# A nanobody against thioredoxin domain-containing protein 17

The nanobody covered a surface near the C-terminus of thioredoxin domain-containing protein 17. There, leucine and methionine side chains formed a hydrophobic patch across a helix and a strand, bordered by a short loop and the protein's acidic tail.

Target sequence: MARYEEVSVSGFEEFHRAVEQHNGKTIFAYFTGSKDAGGKSWCPDCVQAEPVVREGLKHISEGCVFIYCQVGEKPYWKDPNNDFRKNLKVTAVPTLLKYGTPQKLVESECLQANLVEMLFSED

Starting nanobody: QVQLQESGGGLVQAGGSLRLSCAASGYTDRLWYTGWYRQAPGKEREFVAAITSRGSTYYADSVKGRFTISRDNAKNTVYLQMNSLKPEDTAVYYCAAKEYSDDSPSYWGQGTQVTVSS

Nothing here was measured: every structure was predicted, and every binding outcome was inferred from those predictions. Residues are numbered sequentially along each chain, without an antibody numbering scheme.

At the start, the binder's first complementarity-determining loop, CDR1, laid W32 and Y33 on the hydrophobic patch, with help from framework residue F47. In CDR2, T52, R54 and S56 gathered around target E122. In CDR3, K98 formed a salt bridge with target E109, while Y100 and S101 met the target loop at P102. Each candidate was made from, and compared with, the best design so far, called the parent.

## CDR3 and the hydrophobic patch

The replacement P105K in CDR3 increased predicted affinity. The proline had only grazed target E109, and the lysine found no steady partner, but nearby contacts shifted. Binder K98 and the backbone of binder D102 gained hydrogen bonds to target K104, binder S104 settled against target V106, and binder S101 lost its hydrogen bonding to target P102. Proline restricts the backbone, so its removal may have let the loop resettle. This candidate became the parent.

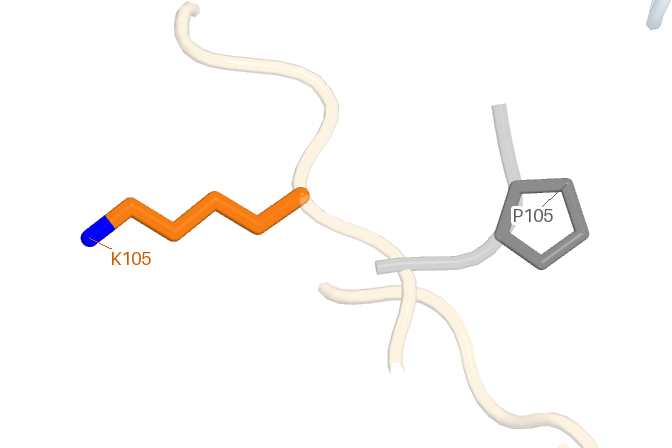
P105K, with the old binder laid onto the new pose, the old side chain gray and the new one orange; target residues, blue in close-ups, are too distant to be drawn here. These views use one predicted model apiece and draw its polar contacts as dashes; some don't hold up in repeat predictions, and the text doesn't count them.

Combining Y33M in CDR1 with S56T in CDR2 made the nanobody far less likely to bind, by the model. Y33 had rested on target L115 and M118, and S56 had hydrogen-bonded to target E122. The candidate could not be placed reliably on the target. Flexible methionine may be a poor substitute for a flat ring, although threonine's added methyl group could also have mattered. The parent was kept.

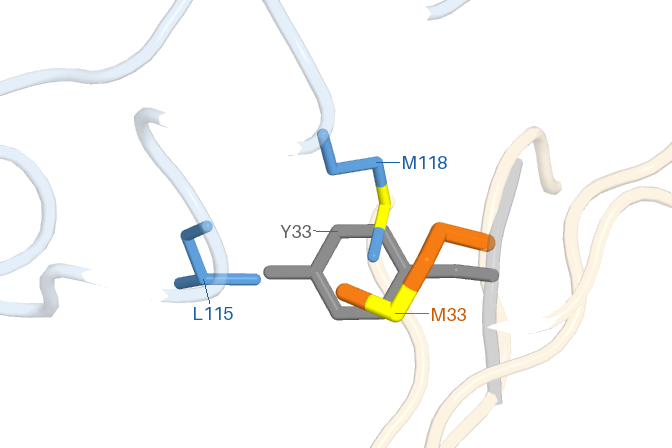
Y33M beside target L115 and M118.

S104G in CDR3 was predicted to be harmless, with no clear gain. Serine had lain against target V106, whereas glycine made no lasting contact, which suggested that this packing contributed little. The parent retained its serine.

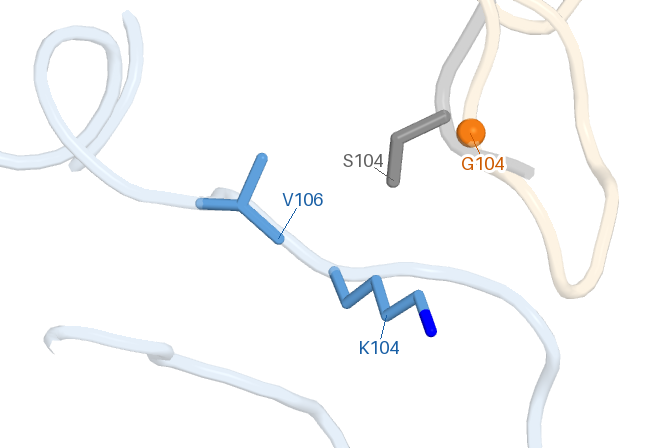
S104G with target K104 and V106.

With Y33L in CDR1 and S101D in CDR3, predicted affinity decreased sharply. The tyrosine had covered target L115 and M118, while the serine had only brushed target P102 and K104. No dependable binding arrangement emerged, and the loss of the ring could not be separated from the added negative charge. Neither replacement was carried forward.

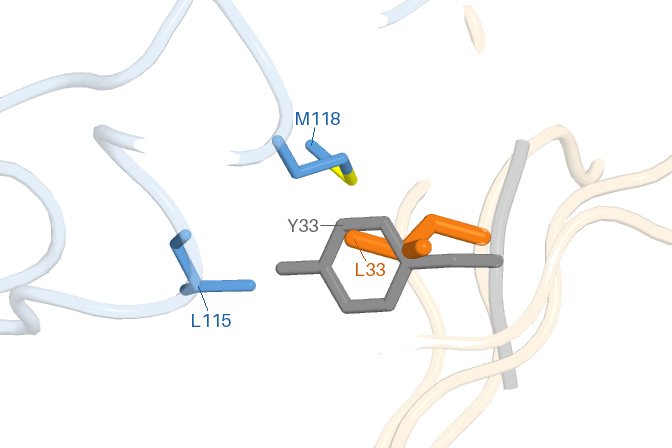
Y33L near target L115 and M118.

## The acidic tail and the neighboring helix

The CDR2 pair T52D and S56Y was predicted to be very harmful. T52 had packed against target M118 and E122, and both original residues had hydrogen-bonded to that glutamate. Aspartate would plausibly repel it, and tyrosine might not fit where serine had, but the modelled complex was too uncertain to show either effect. The parent stood.

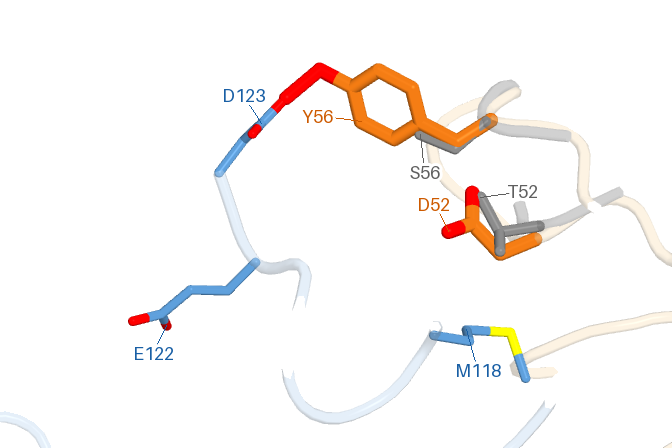
T52D and S56Y with target M118, E122 and D123.

W32L in CDR1 greatly decreased predicted affinity. Tryptophan had spanned target Q103, L105, M118 and L119, bridging the strand and the helix; with leucine, the nanobody had no convincing placement. This single replacement suggested that hydrophobicity alone was insufficient and that the broad indole ring mattered. W32 stayed.

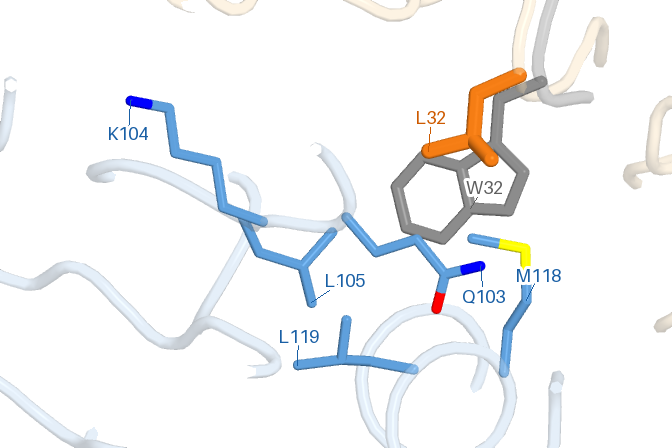
W32L among target Q103, K104, L105, M118 and L119.

## The target strand and the patch beside it

A candidate carrying T57P in CDR2 and D102G in CDR3 was much less likely to bind, by the model. Binder position 57 had no stable target contact before or after. The backbone of D102 had hydrogen-bonded to target K104, which glycine merely skimmed. Proline could have distorted CDR2, or glycine could have loosened CDR3, and the pairing left both possibilities open. The candidate was dropped.

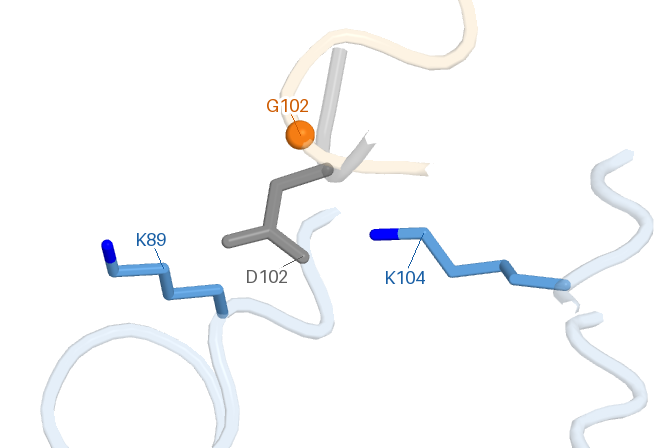
D102G with target K89 and K104.

Predicted affinity decreased when D102A and S104G were combined in CDR3. Alanine preserved the backbone hydrogen bond to target K104, while glycine exchanged packing against target V106 for a glancing contact with target E109. Since S104G alone had been neutral, suspicion fell on D102A, perhaps because it removed a negative charge near target lysines. The parent was unchanged.

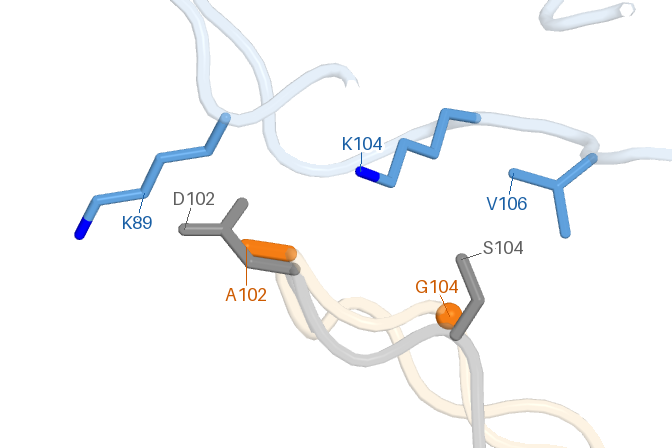
D102A and S104G near target K89, K104 and V106.

Y33P in CDR1, together with S56T in CDR2, was predicted to be strongly harmful. The parent's ring contact with target L115 and M118 and its serine hydrogen bond to target E122 gave way to a complex too uncertain to interpret. Proline lacks both tyrosine's reach and a backbone hydrogen-bond donor, a plausible cause, though S56T again could not be excluded. Both were discarded.

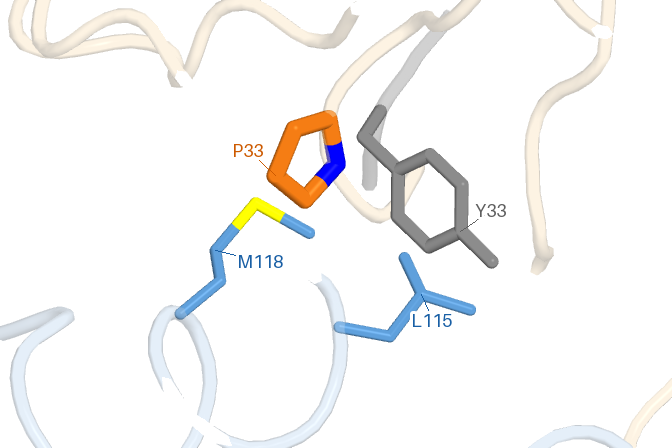
Y33P beside target L115 and M118.

The CDR3 replacements S101G and S104G made the nanobody more likely to bind, by the model. Where S101 had lightly touched target P102 and K104, G101 formed a backbone-to-backbone hydrogen bond with target P102. G104 gave up the contact with target V106. Binder K98 and D102 lost their hydrogen bonds to target K104, but D102 gained a salt bridge to it. Given the neutral result for S104G alone, S101G probably drove the gain, possibly with help from its partner. Glycine permits backbone angles that may have suited a closer approach. This candidate became the parent.

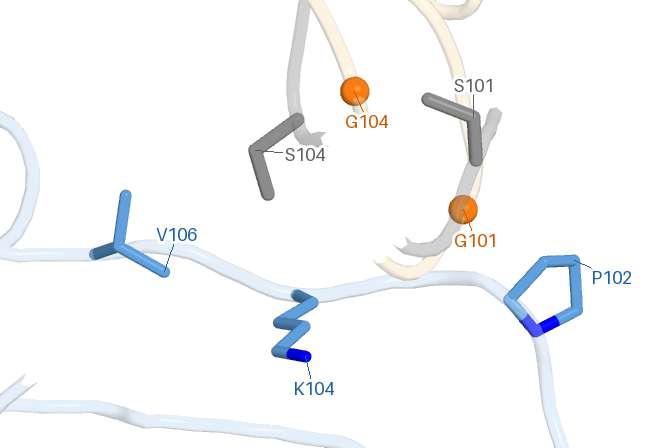
S101G and S104G with target P102, K104 and V106.

## The charged borders of the patch

S56R in CDR2 decreased predicted affinity. In this parent, serine made only faint contact with target E122. Arginine lay against that glutamate and hydrogen-bonded to the backbone of target S121, so the contacts did not explain the loss. Confining a long, flexible side chain may have cost more than it returned. Serine was retained.

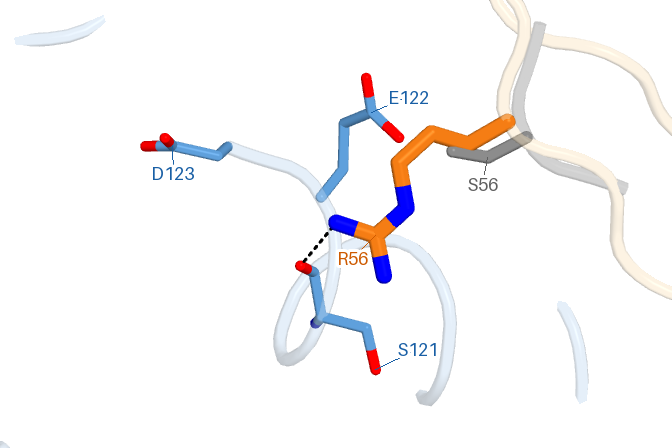
S56R near target S121, E122 and D123.

K105V in CDR3 was predicted to be helpful. Lysine had held no steady contact, and valine only grazed target E109, as the original proline had. Elsewhere, binder F47 gained packing against target L115, binder Y58 a hydrogen bond to target E122, and binder K98 one to the backbone of target K104. Binder D102 lost its packing against target K89 and its salt bridge to target K104. The benefit seemed indirect, perhaps reflecting valine's preference for an extended backbone. This candidate became the parent.

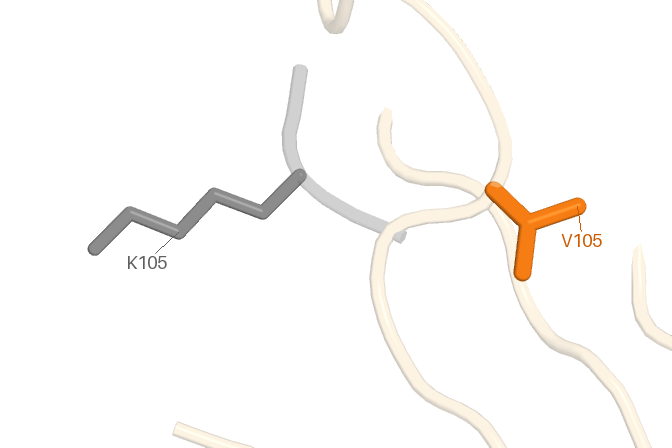
K105V, with the old binder laid onto the new pose and no target residue near enough to draw.

Introducing T52H and S56A into CDR2 caused a large decrease in predicted affinity. Histidine kept threonine's contacts with target M118 and E122, including the hydrogen bond, but alanine lacked serine's hydroxyl and lost its bond to E122. Binder Y58 also lost its bond to that glutamate, while binder R54 traded packing against it for a salt bridge, and binder W32 gained contact with target K104. A thinner hydrogen-bond network may have outweighed those gains, though neither replacement was isolated. The parent was kept.

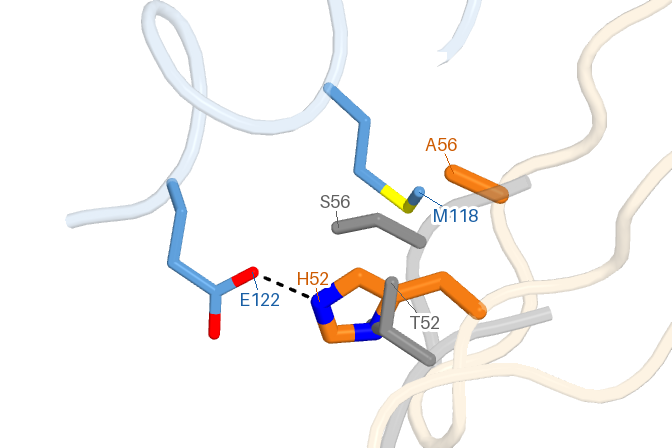
T52H and S56A beside target M118 and E122.

Y33F in CDR1 with R54D in CDR2 was predicted to be harmful. Phenylalanine maintained the packing against target L115 and M118. Arginine had lain along target E122 and D123, whereas aspartate put a negative charge close to E122. Repulsion was the likelier explanation, although a role for tyrosine's hydroxyl remained possible. Neither replacement was adopted.

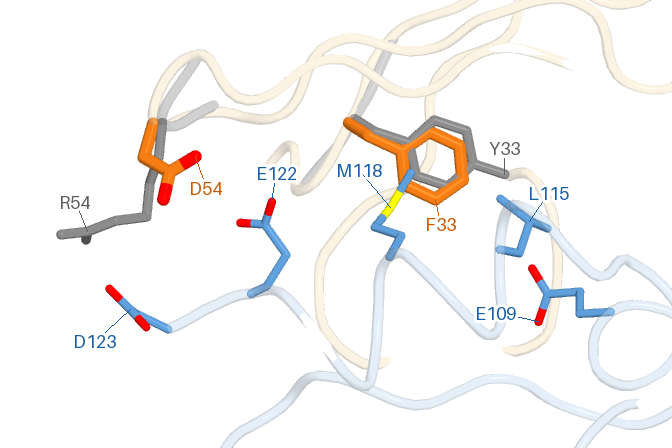
Y33F and R54D with target E109, L115, M118, E122 and D123.

Pairing Y33L in CDR1 with Y59W in CDR2 left the nanobody far less likely to bind, by the model. Leucine still reached target M118 but no longer L115, while tryptophan preserved the backbone hydrogen bond to target N114. Binder T52, R54 and Y58 lost packing against target M118, E122 and E117, respectively. This fitted a need for a ring at binder position 33, though the bulkier W59 might also have shifted CDR2. The parent stood.

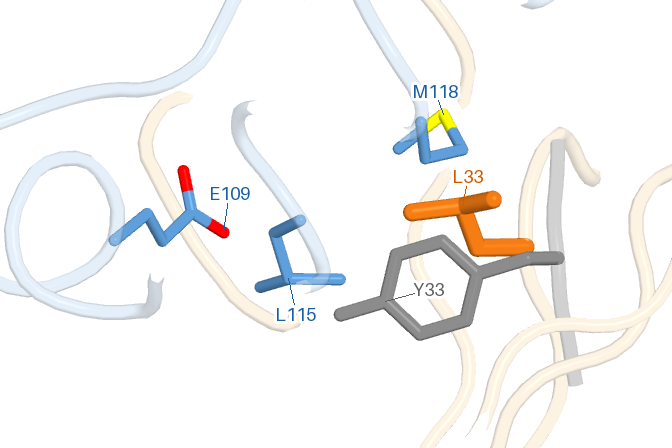
Y33L with target E109, L115 and M118.

## The whole interface

The best design carried S101G, S104G and P105V, with the valine reached by way of lysine. By the model, it was far more likely to bind than the starting nanobody.

Final nanobody: QVQLQESGGGLVQAGGSLRLSCAASGYTDRLWYTGWYRQAPGKEREFVAAITSRGSTYYADSVKGRFTISRDNAKNTVYLQMNSLKPEDTAVYYCAAKEYGDDGVSYWGQGTQVTVSS

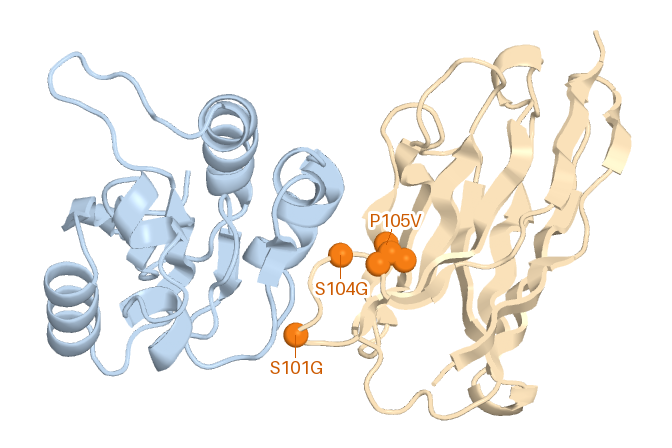
The final complex, with the target pale blue, the binder pale orange and the side chains that differ from the start as orange spheres.

The predictions favored aromatic side chains over the hydrophobic patch: tryptophan at binder position 32 and, less directly shown, a ring at 33, supported by F47 and Y58. Around target E122, they favored the hydroxyl-bearing binder residues T52, S56 and Y58, with R54 alongside the acidic tail.

In CDR3, they favored glycine at 101, accompanied by glycine at 104, and valine at 105, apparently for the loop shape these allowed. In the final complex, the binder backbone hydrogen-bonded to target P102 and K104 through G101, and to target E109 through G104. Binder Y100 covered target P102 and Q103, while binder K98 and D103 formed salt bridges with target E109 and K104, respectively.

The predictions argued against shrinking binder W32 or placing a long side chain at 56. From paired replacements, they also cautioned against nonaromatic residues at binder position 33, removing the aspartate at 102, and acidic side chains at 52 or 54, facing a target tail that was already negatively charged.